A tryptophan on a helix is the most distinctive residue at this site on the lytic murein transglycosylase of Enterobacteriaceae, an enzyme that cuts the bacterial cell wall. The binder is a nanobody (VHH), and both chains are numbered sequentially as shown, without an antibody scheme. Every structure and binding outcome here is predicted, and nothing has been measured.

Target: MTGKSQPNACDKLFSVWRASGKQDPLAYLERIRLAMKAGNTGLVTVLAGQMPAEYQTIASAIITLANDPNNVLSFAWATGATDFTRQMAAVAFASVARQDAENARLMIPSLVQAQKLNEEQTQALRDIVAWRLMGNDVTRCAGEMAR

Starting nanobody: QVQLQESGGGLVQAGGSLRLSCAASGNNFKNLSMGWYRQAPGKERELVASISPVGNTNYADSVKGRFTISRDNAKNTVYLQMNSLKPEDTAVYYCAAKLPVDKGDTTLPPEEVHYWGQGTQVTVSS

Computed backbone of the complex, before any changes:
């Protein structure tokens, strides 16, 4: 689960959530991230649409990203650079890399600049690309050996 | 991957007009810096015009005021409207694209081009 809190941004969201009887705001954002990672765009749409009014601009960006992860650069350019937006960008990036690892590799410099990624976060994106490229080689080799 | 397909080239008399189109396949058109290069026989490729993801444009001095680059993100297409054509404009025109670091970036150095089209011939007769 998340190991980081957002004290001032979470205070307003937290009070709205408490009044409604719904989950903690941090747990709610983590549900959105996990739904996105699982490819459950319907659940992402429902959860993002239920965010408080001050979050509805980011909610629309989240829904657009979930419907097509290839919007990850547009998302990164349009949103502020927060821990949450970086995590969402990384989830969408992994989906792009799964479909086209070289296209994802070309996006890395832009994502680093737009979301102010540190070296650890940048290396995580590089590892995702490397993993996809390595997996492609293993799959091809296994298929040839099966002959 | 992005694949680029040019169309609209042909033969035209000096003073005439042509509109080149470049249709992009793939998922990332709206985030590309795009442009047109041309190469005349025996000459090096030169950048003619470019357009950033946000619509900033840049032109070679030799075409300013005569050529206009534009993009239609709904159709995944970039256009080059070429007016007042001269015999010196005769060349193969290539669509080119890169994923820029900055969304306003109109630069398109050949070593940074990620995707090239196959080219379309434009011939301007006297």

That tryptophan is target W77. In the starting model it touches binder N31 from CDR1, P53 from CDR2, and P100 and K103 from CDR3. CDR3 also lies against a second helical stretch of the target, at L106, P109, S110 and Q113, while CDR1 reaches the target loop holding N70 and N71. Each variant is made from the running best, initially this design, and compared with it. All substitutions are in the binder.

K103Y, in CDR3, is predicted to weaken binding. The lysine rests against target W77, probably through the hydrocarbon part of its side chain, whereas the tyrosine variant has no reliable docked position. Pairing one aromatic ring with another sounds attractive, but the ring may be too bulky for this spot.

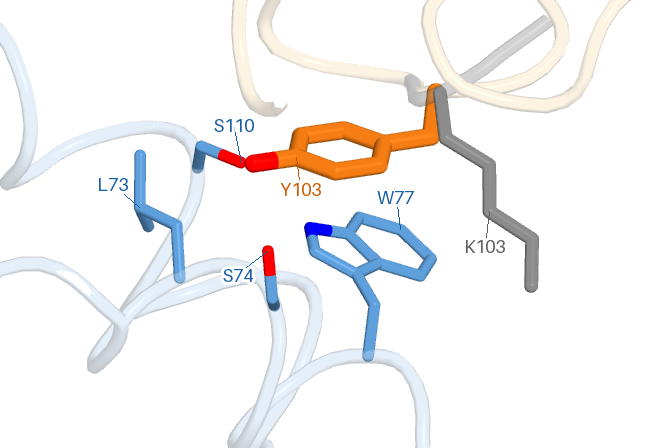
K103Y, with the old side chain in gray, the new one in orange, and target L73, S74, W77 and S110 in blue. Each close-up shows one of several predicted models, with close polar atoms joined by dashes; the discussion ignores those that don't recur across predictions.

With P100I, also in CDR3, the modelled interaction gets much weaker. The proline sits against target W77 and makes a backbone hydrogen bond to target S110, bridging both helical stretches. With isoleucine, the model cannot place the nanobody with confidence. Since isoleucine is nonpolar too, the likely loss is proline's compact shape or its restraint on the backbone.

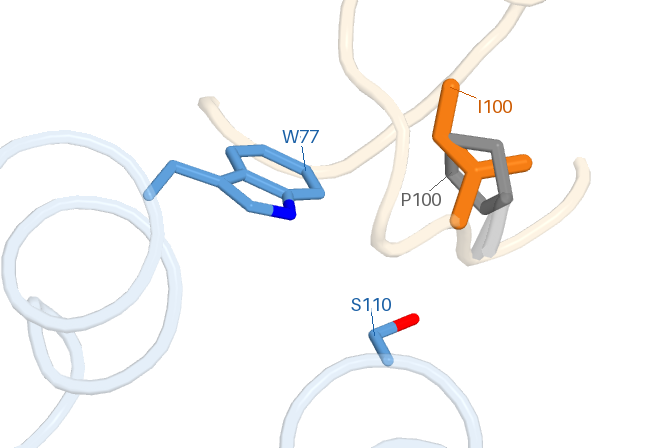
P100I, overlaid on the earlier design's pose, with target W77 and S110.

K103E makes the nanobody far less likely to bind, by the model. The lysine's contact with target W77 gives way to an uncertain binding arrangement. A plausible reason is that a carboxylate prefers water and makes a poor partner for the electron-rich face of an indole.

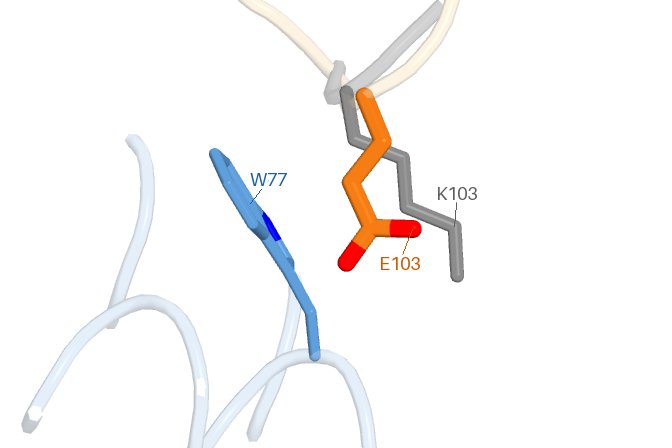
K103E beside target W77, superimposed on the earlier design's pose.

V101Q, in CDR3, is predicted to be very harmful. Valine nestles against target P109 and Q113, and no dependable complex emerges with glutamine. This suggests that the patch around the target's proline needs a nonpolar partner. The starting design is still the running best.

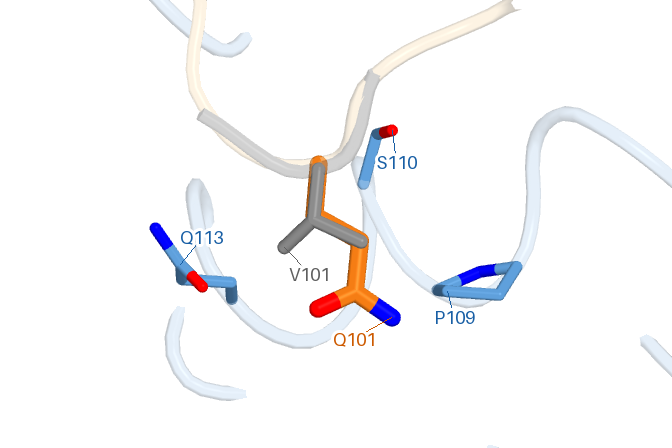
V101Q, placed on the earlier design's pose, with target P109, S110 and Q113.

K103P is predicted to boost binding and is carried forward. Proline leans on target W77 just as lysine does, so the partner is unchanged. Its small, uncharged ring may suit the indole better, and it may also stiffen CDR3, an effect that neither tyrosine nor glutamate would offer.

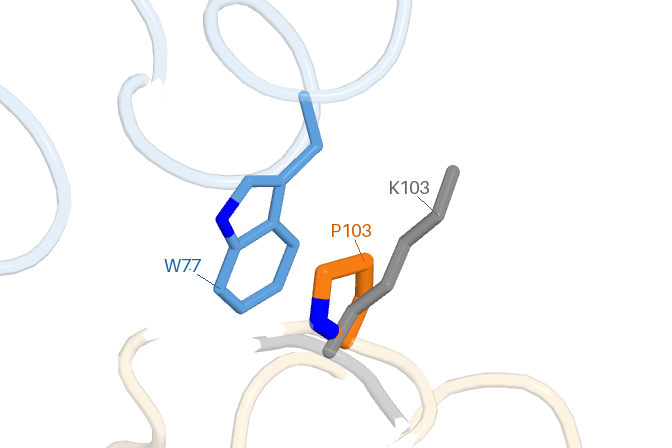
K103P next to target W77.

V101L makes the modelled interaction stronger and joins K103P in the running best. Going into this variant, the valine touches target P109 and Q113 and has a backbone hydrogen bond to target W77. Leucine keeps all of this and adds a backbone hydrogen bond to Q113, while binder L99 picks up target M107. The longer nonpolar side chain may seat the loop a little differently along the helix.

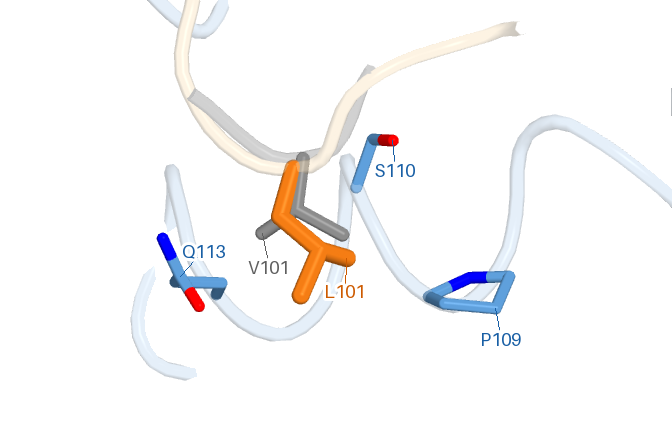
V101L with target P109, S110 and Q113.

D105S, further along CDR3, is predicted to diminish binding and is dropped. Neither aspartate nor serine has a lasting contact with the target, yet the interface shifts elsewhere. Binder K30 gains a salt bridge to target D68, binder N31 a hydrogen bond to the backbone of target N70, and binder L101 a backbone hydrogen bond to target S110. Meanwhile binder N27 leaves target N70, and N31 loses its hydrogen bond to target S74 and its contact with W77. The aspartate may act indirectly, through loop shape, and a new salt bridge evidently does not guarantee a better prediction.

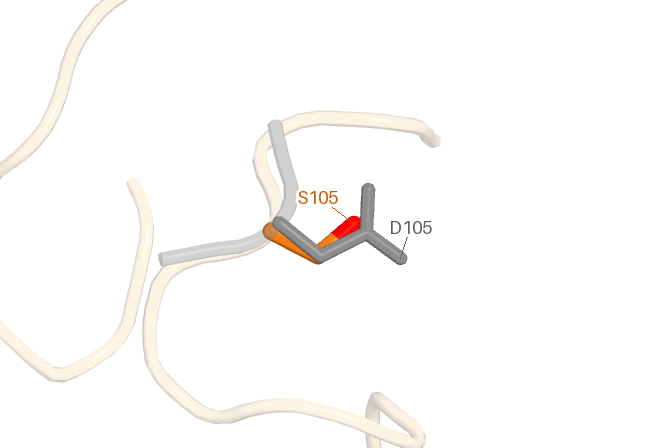
D105S, with no target residue near enough to be drawn.

D102S, in the same loop, is predicted to be harmless but no help, so the running best keeps its aspartate. Both side chains only graze target W77 and Q113, which fits a peripheral position where the charge matters little.

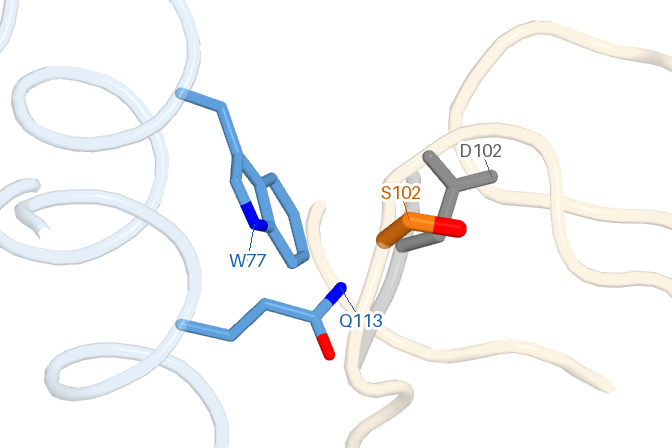
D102S with target W77 and Q113.

Y115I, at the end of CDR3, is predicted to weaken binding sharply. In the running best the tyrosine lies against target L106, but with isoleucine the docking becomes unreliable. Being hydrophobic is apparently not enough, and a shorter, beta-branched side chain may fail to supply the ring's reach and flat surface.

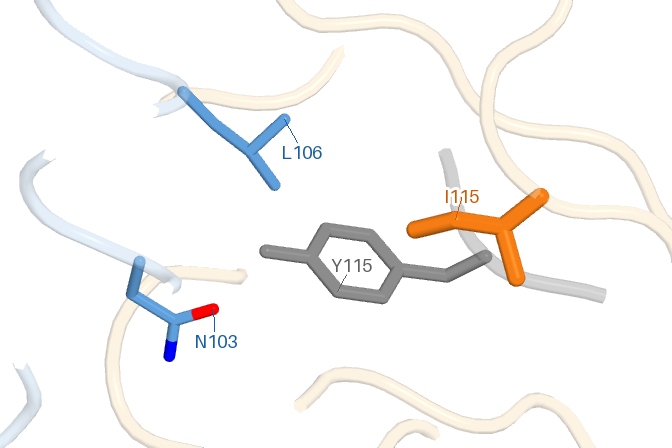
Y115I with target N103 and L106.

P100T leaves the nanobody much less likely to bind, by the model. Where proline has its contact with target W77 and its backbone bond to target S110, threonine yields no trustworthy placement. A polar and a nonpolar replacement now fare alike, which points to proline's geometry, although both replacements are beta-branched.

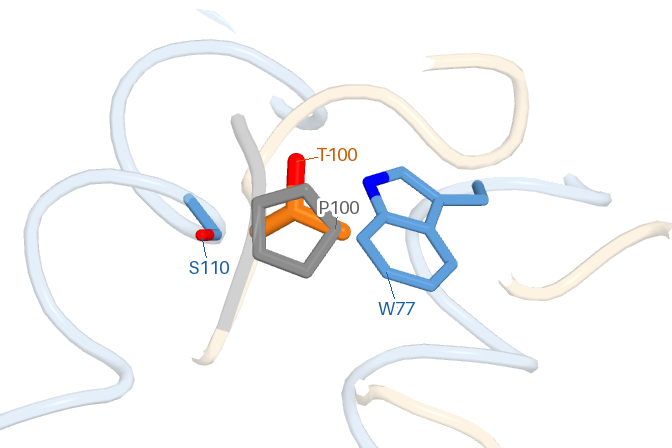
P100T, overlaid on the earlier design's pose, with target W77 and S110.

With Y115N, the modelled interaction gets weaker, and tyrosine stays. The contact with target L106 disappears, and asparagine finds no stable partner in its place. A small polar amide is presumably poor cover for a leucine. The contacts do not explain why it costs less than isoleucine.

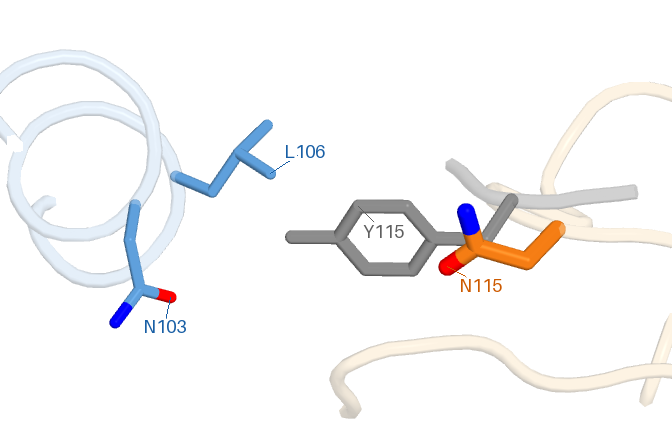
Y115N near target N103 and L106.

Y115F leaves predicted binding about the same and is not adopted. Phenylalanine covers target L106 as tyrosine does. Taken with the isoleucine and asparagine variants, this implies that the aromatic ring is the useful part and that the hydroxyl is dispensable in this background.

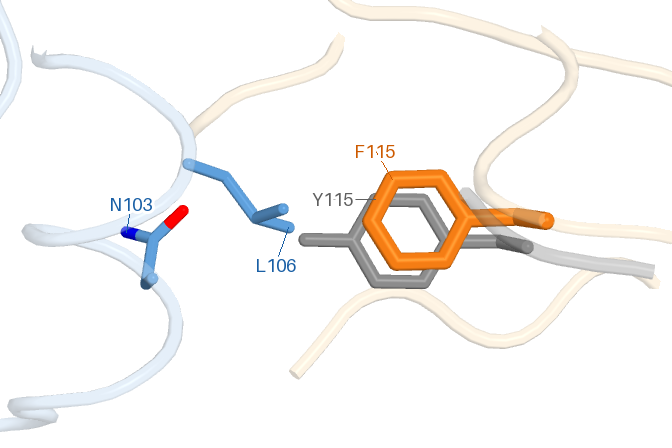
Y115F alongside target N103 and L106.

N28L, in CDR1, is predicted to strengthen binding and enters the running best. Asparagine hydrogen-bonds to target N103, while leucine presses against that residue and reaches target M107 as well. Target N103 also gains a hydrogen bond from binder Y115. The benefit plausibly comes from covering the methionine without leaving the target's amide short of a polar partner.

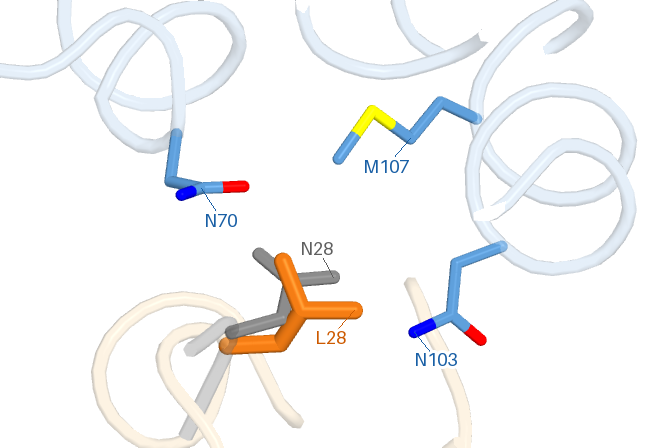
N28L with target N70, N103 and M107.

L101V, a return to the original residue, makes no clear difference to the modelled interaction, so leucine stays. Valine still touches target P109 and Q113, but a backbone hydrogen bond to target S110 replaces those to W77 and Q113. Binder L99 also loses contact with target M107, and binder Y115 with target L106. These losses do not account for a level result. Leucine's earlier advantage may depend on the rest of the sequence, which now includes N28L.

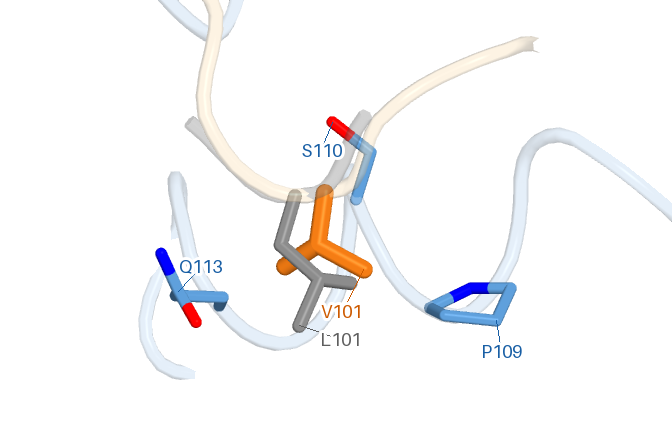
L101V with target P109, S110 and Q113.

L101F is predicted to be harmful and is set aside. Phenylalanine still meets target P109 and Q113, but leucine's backbone hydrogen bonds to target W77 and Q113 are gone. The larger, stiffer side chain may hold the loop away from its partners, suggesting a size limit at this nonpolar position.

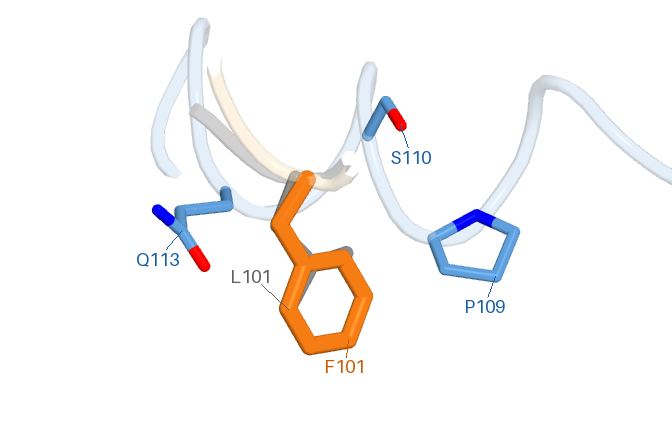
L101F beside target P109, S110 and Q113.

L99F, in CDR3, is predicted to be helpful and is kept. Leucine contacts target L106 and M107. Phenylalanine retains both, extends to target L73 and adds a backbone hydrogen bond to target S110. Elsewhere, binder V2 gains a backbone hydrogen bond to target N103, binder L28 touches target N70, and binder N31 hydrogen-bonds to the N70 backbone. In exchange, target W77 loses its contact with N31 and its backbone bond with binder L101. The ring probably fills the hydrophobic space between the helices more fully than leucine can.

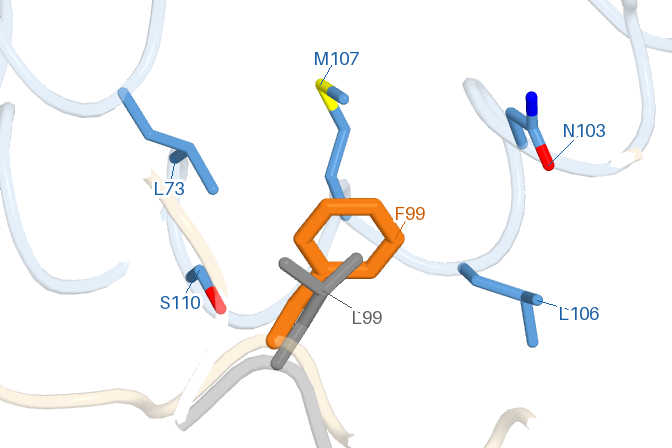
L99F with target L73, N103, L106, M107 and S110.

The best design overall carries N28L, L99F, V101L and K103P. By the model it is far more likely to bind than the starting nanobody, and its interface is predicted with confidence.

Final nanobody: QVQLQESGGGLVQAGGSLRLSCAASGNLFKNLSMGWYRQAPGKERELVASISPVGNTNYADSVKGRFTISRDNAKNTVYLQMNSLKPEDTAVYYCAAKFPLDPGDTTLPPEEVHYWGQGTQVTVSS

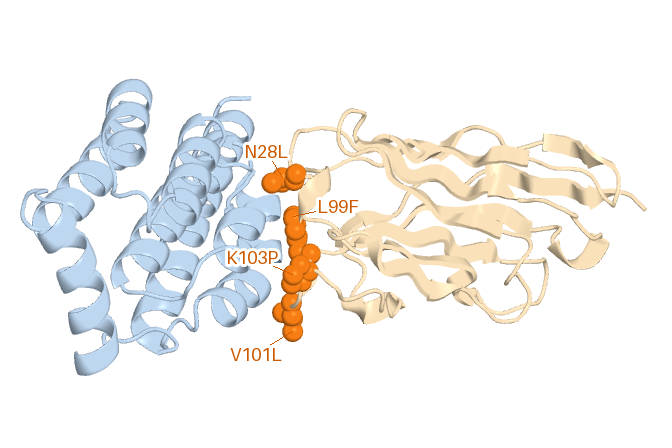
The whole final complex, with the target in pale blue, the binder in pale orange, and side chains that differ from the start as orange spheres.

Against this target, the predictions favor nonpolar side chains of the right shape, mostly in CDR3. Target W77 is best served by prolines at binder positions 100 and 103, alongside the unvaried P53. The hydrophobic surface of target L73, L106 and M107 favors phenylalanine at binder 99, leucine at 28 and an aromatic ring at 115. Target P109 and Q113 suit a medium aliphatic residue at binder 101, either leucine or valine. Hydrogen bonds surround this core, from CDR1 to target N70, N71 and S74, and from the CDR3 backbone to target S110 and Q113.

The predictions argue against replacing binder P100, placing glutamate or tyrosine at 103, using glutamine or phenylalanine at 101, or removing the ring at 115. They also favor keeping binder D105 over serine, even though it has no lasting contact with the target.